Q: One aspartate, in a loop of the target, sits amid arginine, histidine and phenylalanine side chains from an antibody Fv. The target is phosphoribosylglycinamide formyltransferase 1 from a Pyrinomonadaceae bacterium.

Its sequence is: MRIIKKPLLDAFAGRIINIHPALLPSFPGLNVQKKALEWGVKFSGCTVHFVDDTVDGGPIIVQAAVPVLDDDTPEKLAERILKEEWRIYTEAINLVLSGKYKIDGRRVIRTDG

The starting antibody is: VH: QVQLVQSGAEVKKPGSSVKVSCKASGYTFTRFFMHWVRQAPGQGLEWMGWIKPYDDKTQYNEKFKGRVTITADKSTSTAYMELSSLRSEDTAVYYCARWTISALYWGQGTTVTVSS VL: DIQMTQSPSSLSASVGDRVTITCKASQNIFLGLAWYQQKPGKAPKSLISSLALLQSGVPSRFSGSGSGTDFTLTISSLQPEDFATYFCQQRFSNARTFGQGTKVEIK

Folding the sequences together gives this model.
Amino acid sequence: MRIIKKPLLDAFAGRIINIHPALLPSFPGLNVQKKALEWGVKFSGCTVHFVDDTVDGGPIIVQAAVPVLDDDTPEKLAERILKEEWRIYTEAINLVLSGKYKIDGRRVIRTDG
Amino acid sequence: QVQLVQSGAEVKKPGSSVKVSCKASGYTFTRFFMHWVRQAPGQGLEWMGWIKPYDDKTQYNEKFKGRVTITADKSTSTAYMELSSLRSEDTAVYYCARWTISALYWGQGTTVTVSS
Amino acid sequence: DIQMTQSPSSLSASVGDRVTITCKASQNIFLGLAWYQQKPGKAPKSLISSLALLQSGVPSRFSGSGSGTDFTLTISSLQPEDFATYFCQQRFSNARTFGQGTKVEIK
């Protein structure tokens, strides 16, 4: 896995791809961790998707599931998810830079073997 | 089928305003940005702005200096672009467009002619 | 705003020719450039999305390359239906600015 420096991550964020701290399409928008805990989900996570001119965001590139623990607060859940955010954000940037994928409607299909 | 159907051609005098409509069908209108683009005769494409019909947020090209207003009517699935203080250089074909990474739809275009 | 400069502004070519069109951005836009084809009296048609991805139904003779500030659209073997005007567009910033266009004419 290539190490991606912060300036490259910042240039991509919100312009080409975006990361959201939920398993989209669940819990779009703000206050995601509070909403997830209030709904009582047993798994949450994070989603990296293309930036698209849609309210819901463009096609999903990669997701990571993160367990919700019985003693979670929004802050504890967010911290656990954040670790996975860095991992899958790096993975998504490397995939996009490689060009080894195709897009079929909303589906991102990897072609990197 | 996604369709974007625009209002008809207009002839306007300098200093007046024009409001072009774009009626959308075949998709959930509120879930997609609507863009407006114009093209003067023999010229390239010029982006004017977008609206999110869901919450009416907009962003405009600074070139138009507050002369452009983009609105949406969710009940009729119709977007509008109004350009005020018209000048002869505003003569162009005006397009609405719905853009995604996988699909691009344009309206048929609306010719606006500004002449005395 | 990010300025997009295309070259050439026009070119004449024959069926079967390899055609290249370049687009230069005033700042680094990474992979955020799209290519469009426009025929007279018609709305533009997308050829290559931002990220250099060929759109569905677009012939494989079209390809996009480049990153950063310098980008190229290539038509490997020009066909009669390819005589049109071609535009680049940056999609890196919200402004979505276009190049001025390149007209491809029959020789």
């Amino acid at each position: 896995m290539r190490i991606i420096k912060k300036p490259l991550l910042d240039a991509f964020a919100g312009r080409i791809i975006n990361i959201h701290p939920a398993l989209l399409p669940s819990f779009p928008g703000l206050n995601v961790q509070k909403k997830a805990l209030e709904w009582g989900v047993k798994f949450s996570g994070c989603t990296v998707h293309f930036v698209d001119d849609t309210v819901d965001g463009g096609p999903i590139i990669v997701q990571a599931a993160v367990p919700v623990l019985d003693d979670d607060t929004p802050e504890k859940l967010a911290e656990r998810i954040l670790k996975e955010e860095w991992r899958i954000y790096t993975e998504a940037i490397n995939l996009v830079l490689s060009g080894k994928y195709k897009i079929d409607g909303r589906r991102v299909i990897r072609t990197d073997g | 089928q996604v369709q974007l159907v625009q209002s008809g051609a207009e002839v306007k005098k300098p200093g007046s305003s024009v409001k072009v409509s774009c009626k959308a069908s075949g998709y959930t209108f509120t879930r997609f940005f609507m863009h407006w683009v114009r093209q003067a005769p023999g010229q390239g494409l010029e982006w004017m702005g977008w609206i999110k019909p869901y919450d009416d947020k907009t962003q405009y090209n600074e070139k138009f200096k507050g002369r452009v207003t983009i609105t949406a009517d969710k009940s009729t699935s119709t977007a509008y672009m109004e350009l005020s203080s018209l000048r002869s250089e505003d003569t162009a074909v005006y397009y609405c467009a719905r853009w995604t990474i996988s699909a691009l739809y344009w309206g048929q275009g609306t010719t606006v002619t500004v002449s005395s | 705003d990010i300025q997009m400069t295309q070259s050439p502004s026009s070119l004449s070519a024959s069926v079967g020719d390899r055609v290249t069109i370049t687009c230069k951005a005033s700042q680094n836009i990474f992979l955020g450039l799209a290519w469009y084809q426009q025929k007279p009296g018609k709305a533009p048609k997308s050829l290559i999305s931002s990220l250099a991805l060929l759109q569905s139904g677009v012939p494989s003779r079209f390809s996009g390359s480049g990153s950063g500030t310098d980008f190229t659209l290539t038509i490997s073997s020009l066909q009669p239906e390819d005589f049109a005007t071609y535009f680049c567009q940056q999609r890196f910033s919200n402004a979505r600015t276009f190049g001025q266009g390149t007209k491809v004419e029959i020789k």

How is that aspartate held?

A: Target Asp53 forms salt bridges with L:Arg91 and L:Arg96, and hydrogen bonds with H:His35 and the backbone of H:Phe33. H: and L: mark the antibody's heavy and light chains, target residues have no prefix, and numbering is sequential along each chain. All structures and binding changes here are computed, not measured.

Q: The first mutant is L:Phe92Ile/L:Arg96Ser. The phenylalanine rests on Ala11, Arg15 and Ile16, and the arginine pairs with Asp53. I only have budget for mutants that improve binding. Does it qualify?

A: It doesn't; predicted binding goes down. No reliable pose emerges, but losing a salt bridge and an aromatic surface is a plausible cause.

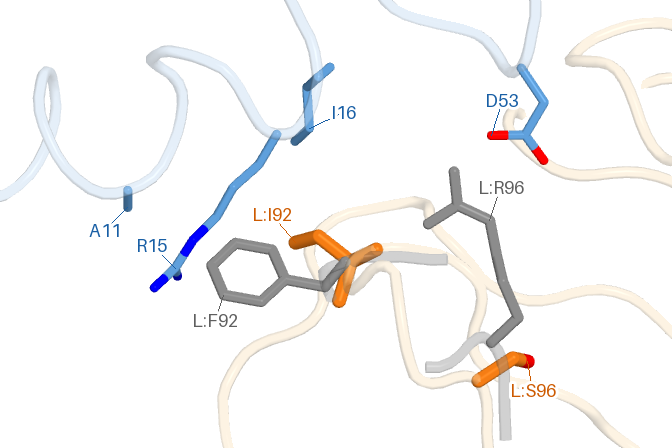
L:Phe92Ile/L:Arg96Ser, with old side chains gray, new ones orange, and target Ala11, Arg15, Ile16 and Asp53 blue. Only one of the repeated predictions is pictured each time, with dashes for its possible hydrogen bonds; a bond that most other predictions lack is treated as absent in the text.

Q: H:Trp99 grazes Asp52 and Asp53, while L:Leu31 lies against Val96 and Leu97. Does H:Trp99His/L:Leu31Gln improve, impair or maintain binding?

A: It likely impairs it severely. The new contacts are uncertain, though polar glutamine may suit that hydrophobic patch poorly.

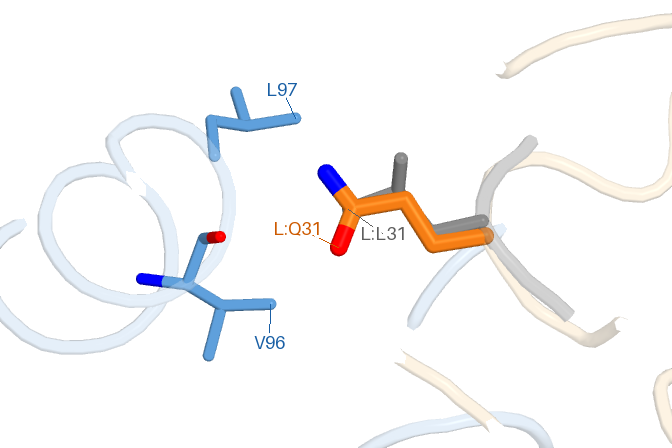
L:Leu31Gln, overlaid on the earlier pose, with target Val96 and Leu97.

Q: H:Trp99Arg/H:Ile101Asn replaces the same tryptophan and an isoleucine that touches Phe50, Pro59 and Ile103 and hydrogen-bonds through its backbone to Asp52. What is the verdict?

A: Very unfavourable; predicted binding falls sharply. The complex cannot be placed with confidence. Asparagine probably forfeits hydrophobic packing, although the arginine may share the blame.

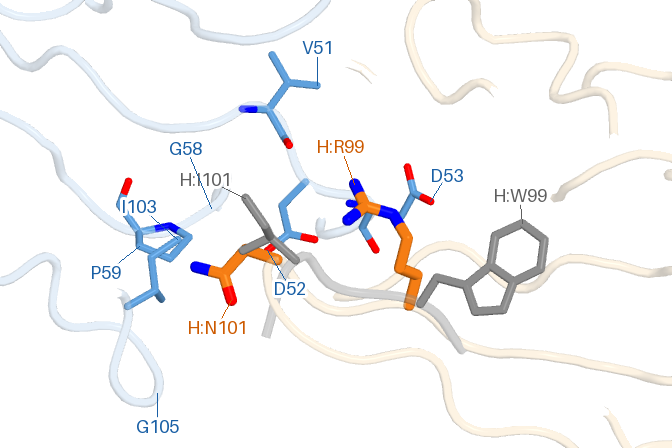
H:Trp99Arg/H:Ile101Asn, overlaid on the earlier pose, near target Asp52, Asp53, Pro59 and Ile103.

Q: H:Trp99Leu/L:Phe92Tyr revisits the tryptophan beside the aspartates and the ring on Ala11, Arg15 and Ile16. Would binding suffer?

A: No, it is predicted to improve, making this the running best. Leucine still only skims the aspartates, tyrosine keeps Arg15 and Ile16, and L:Arg91 gains a salt bridge to Asp52. A smaller residue at H:99 may give that arginine room, but neither edit is tested alone.

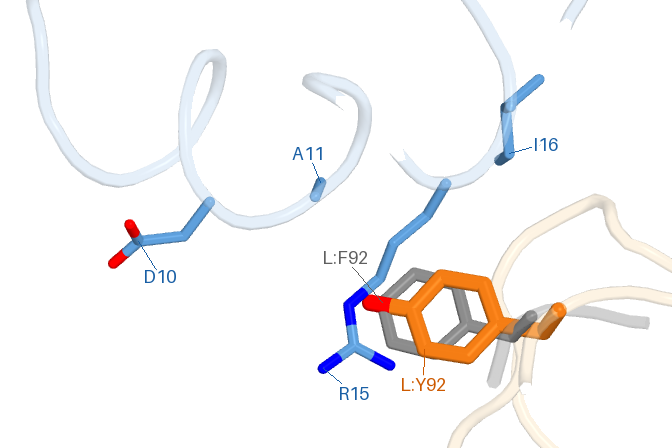
L:Phe92Tyr with target Asp10, Ala11, Arg15 and Ile16.

Q: On that background comes H:Ser102Lys/L:Arg91Ser. The serine touches Gly105, and the arginine bridges Asp52 and Asp53. Does it earn a place in my budget?

A: It doesn't; expected binding drops steeply, with no dependable pose. Lysine elsewhere apparently cannot replace an arginine positioned at the acidic loop.

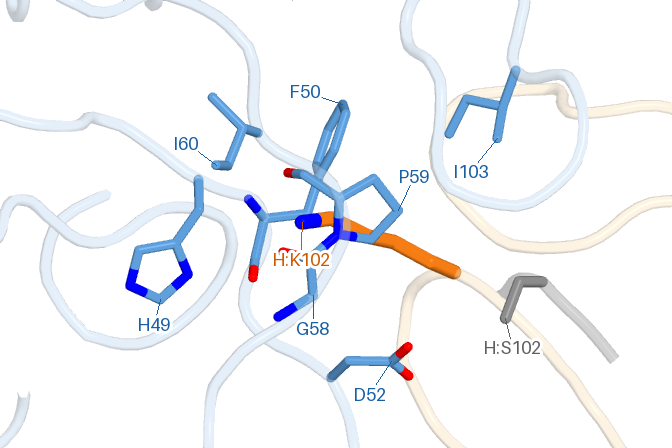
H:Ser102Lys, overlaid on the earlier pose, near target Phe50, Asp52, Pro59 and Ile103.

Q: L:Leu53 lies along Tyr101, Lys102 and Ile103, and L:Tyr92 covers Arg15 and Ile16. What is your estimate for L:Leu53Tyr/L:Tyr92Val?

A: It likely impairs binding. The new tyrosine contacts Ile103 and hydrogen-bonds to its backbone but leaves Tyr101 and Lys102, while valine reaches only Arg15. The lost packing may outweigh the added bond.

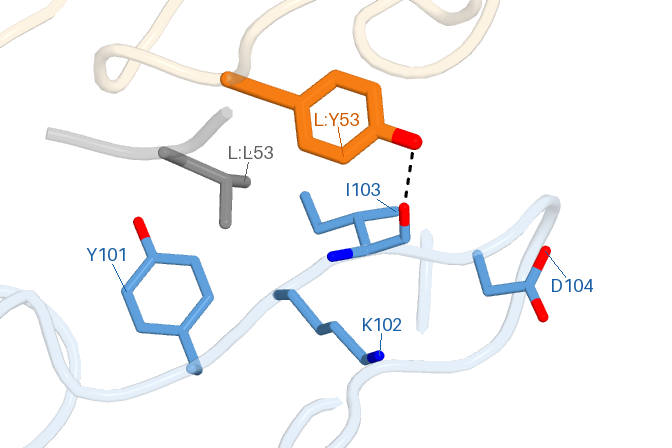
L:Leu53Tyr with target Tyr101, Lys102, Ile103 and Asp104.

Q: What verdict would you give H:Phe32Tyr/L:Arg91Ile? The phenylalanine leans on Thr54, and the arginine pairs with Asp52 and Asp53.

A: Strongly unfavourable; modelled binding goes far down. The geometry is unresolved, but removing the charge seems a likelier cause than adding a hydroxyl.

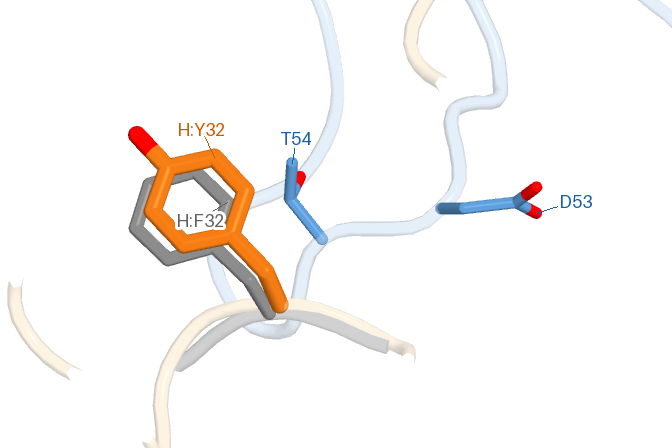
H:Phe32Tyr with target Asp53 and Thr54.

Q: H:Ile101Pro/L:Arg91Gln changes that arginine again, along with the isoleucine now against Phe50, Asp52 and Ile103. Would binding suffer?

A: Yes, badly, according to the prediction, which settles on no clear pose. Proline has no backbone NH to offer Asp52 and glutamine cannot form salt bridges, so both could loosen the hold on this loop.

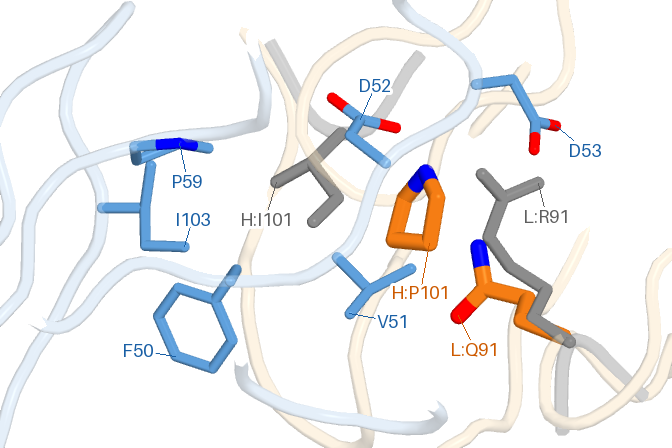
H:Ile101Pro/L:Arg91Gln, overlaid on the earlier pose, with target Phe50, Asp52, Asp53 and Ile103.

Q: In the running best, L:Phe30 touches Ala11, and L:Leu53 spans Tyr101 to Ile103. Does L:Phe30Val/L:Leu53Val qualify for my budget?

A: It qualifies; predicted binding goes up, and both edits carry forward. L:Val30 settles against Phe12 and Ile16, while L:Val53 retains Tyr101 and Lys102. A compact side chain may fit the hydrophobic surface at Phe12 better, though either edit could supply the gain.

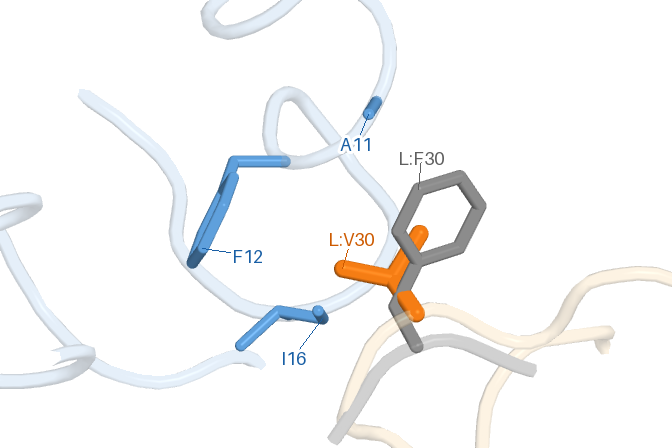
L:Phe30Val with target Ala11, Phe12 and Ile16.

Q: H:Tyr54 rests on Val55, and L:Gly32 just brushes Ile16. Does H:Tyr54Ser/L:Gly32Leu improve, impair or maintain binding?

A: It likely impairs it greatly. Leucine reaches Arg15 and Ile16, and L:Tyr92 gains a hydrogen bond to Arg15, but serine hardly meets Val55. Packing also disappears between H:Arg31 and Val55, H:Ile101 and Pro59, and L:Leu31 and Leu97. Adding bulk on one side while removing it on the other may shift the whole antibody.

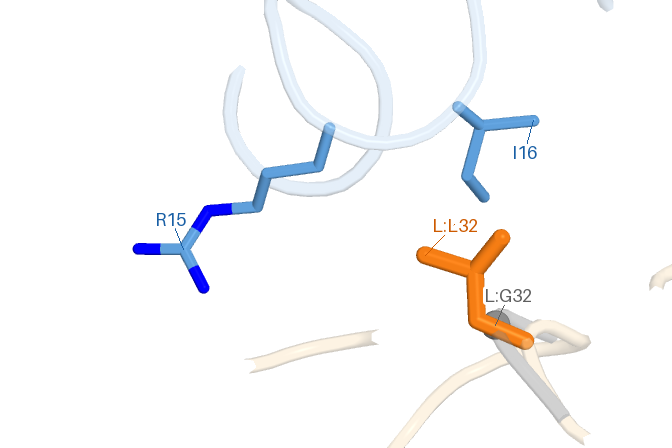
L:Gly32Leu with target Arg15 and Ile16.

Q: H:Phe33 covers Asp53 and Thr54 and shares a backbone hydrogen bond with Asp53; H:Ser102 sits against Gly105. How do you judge H:Phe33Val/H:Ser102Arg?

A: Unfavourable; computed binding is much weaker, and no trustworthy arrangement appears. Valine may cover the loop poorly, and arginine may crowd the space by Gly105.

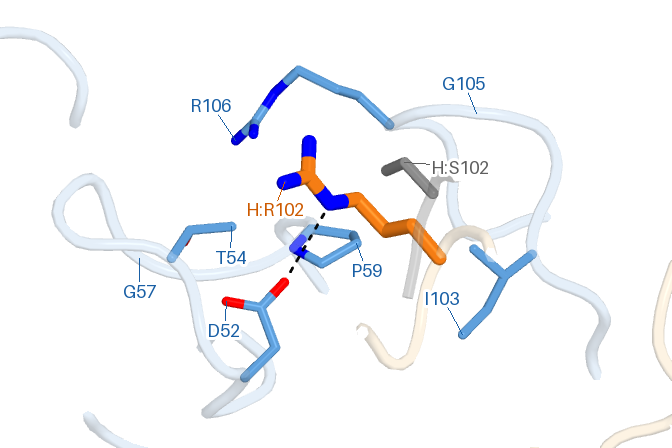
H:Ser102Arg near target Asp52, Ile103, Gly105 and Arg106.

Q: H:Phe33Arg/L:Leu51Trp replaces the same ring and a leucine that currently touches Val96. Would binding suffer?

A: Yes, a large loss is predicted. With the pose uncertain, I can only infer that charge is no substitute for the ring's packing, or that tryptophan is hard to accommodate.

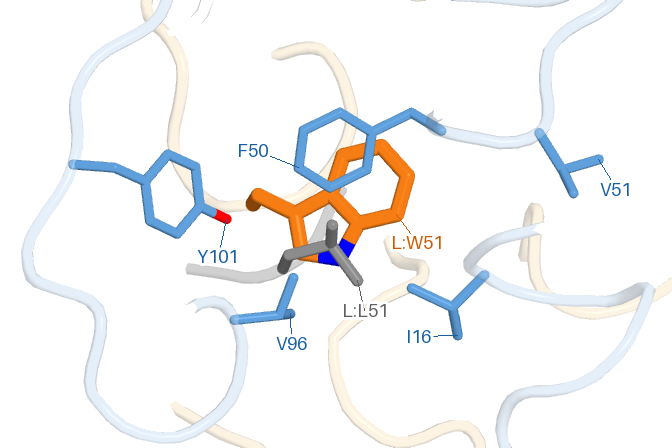
L:Leu51Trp near target Ile16, Phe50, Val96 and Tyr101.

Q: H:Arg31 pairs with Asp56 and holds Val55 by packing and a backbone hydrogen bond. H:Arg31Lys/H:Phe33Arg changes it along with the ring over Asp53 and Thr54. Is that worth my budget?

A: No; predicted binding falls a long way, and the contacts cannot be assigned. Lysine preserves the charge, so suspicion falls more on losing H:Phe33, though that edit is not isolated.

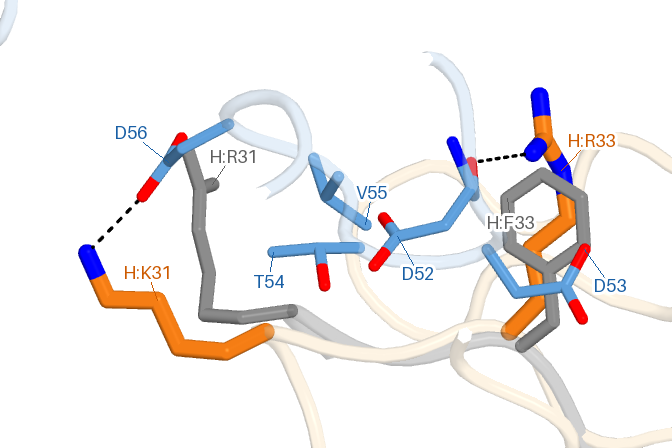
H:Arg31Lys/H:Phe33Arg, overlaid on the earlier pose, with target Asp52 through Asp56.

Q: What do you estimate for H:Arg31Leu/L:Tyr92Ile? It replaces that partner of Asp56 and the tyrosine on Arg15 and Ile16, which now also hydrogen-bonds to the backbone of Ala11.

A: It likely impairs binding heavily. No convincing pose results, but these aliphatic side chains can supply neither the salt bridge nor the hydroxyl, which may explain the loss.

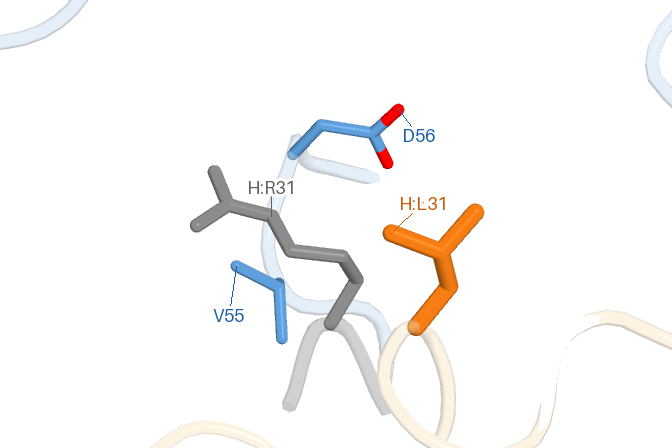
H:Arg31Leu with target Val55 and Asp56.

Q: L:Ser50 has no consistent target contact, and L:Leu51 touches Val96. What is the verdict on L:Ser50Thr/L:Leu51Tyr?

A: Favourable; predicted binding goes up, and both edits stay. Threonine nestles against Phe50 and Ile103 and hydrogen-bonds to Tyr101, while H:Ser102 gains contact with Arg106. Threonine's methyl and hydroxyl plausibly suit this mostly hydrophobic surface. L:Tyr51 makes no lasting contact, so any contribution from it is unexplained.

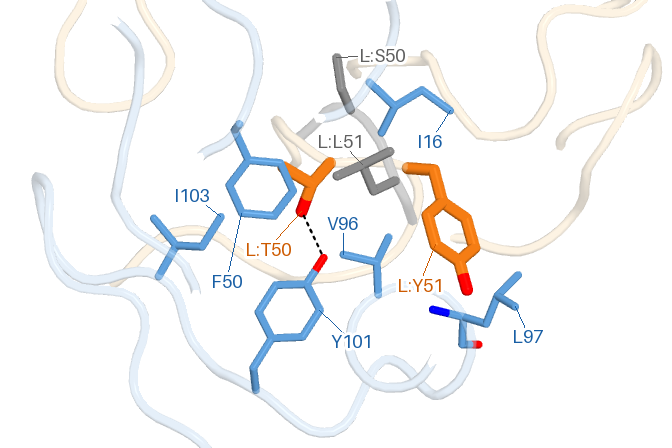
L:Ser50Thr/L:Leu51Tyr near target Phe50, Val96, Tyr101 and Ile103.

Q: Which design is best overall?

A: The one carrying H:Trp99Leu/L:Phe30Val/L:Ser50Thr/L:Leu51Tyr/L:Leu53Val/L:Phe92Tyr. It is predicted to bind far better than the start, with a confidently modelled interface.

Its sequence is: VH: QVQLVQSGAEVKKPGSSVKVSCKASGYTFTRFFMHWVRQAPGQGLEWMGWIKPYDDKTQYNEKFKGRVTITADKSTSTAYMELSSLRSEDTAVYYCARLTISALYWGQGTTVTVSS VL: DIQMTQSPSSLSASVGDRVTITCKASQNIVLGLAWYQQKPGKAPKSLISTYAVLQSGVPSRFSGSGSGTDFTLTISSLQPEDFATYFCQQRYSNARTFGQGTKVEIK

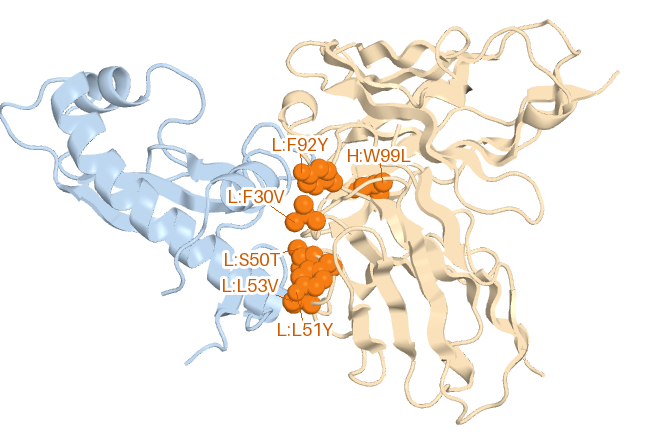
The final complex, with the target pale blue, the antibody pale orange, and side chains that differ from the start as orange spheres.

Q: What does this target want from a binder?

A: The predictions favour well-placed positive charge around the acidic loop: L:Arg91 at Asp52 and Asp53, L:Arg96 at Asp53, and H:Arg31 at Asp56. H:His35 and backbone hydrogen bonds support them, while the rings of H:Phe32, H:Phe33 and H:Tyr54 cover Asp53 through Val55.

Beside that loop, they favour compact side chains on hydrophobic surfaces: H:Ile101 and L:Thr50 at Phe50 and Ile103, L:Val30 and L:Leu31 at Phe12, and L:Val53 at Tyr101. An aromatic residue at L:92 appears to suit Arg15 and Ile16.

Because the edits come in pairs, each single-position preference is an inference. Still, the predictions argue against neutralising the arginines, making H:101 or L:31 polar, removing the rings at H:33, H:54 or L:92, and putting large side chains at L:32 or H:102.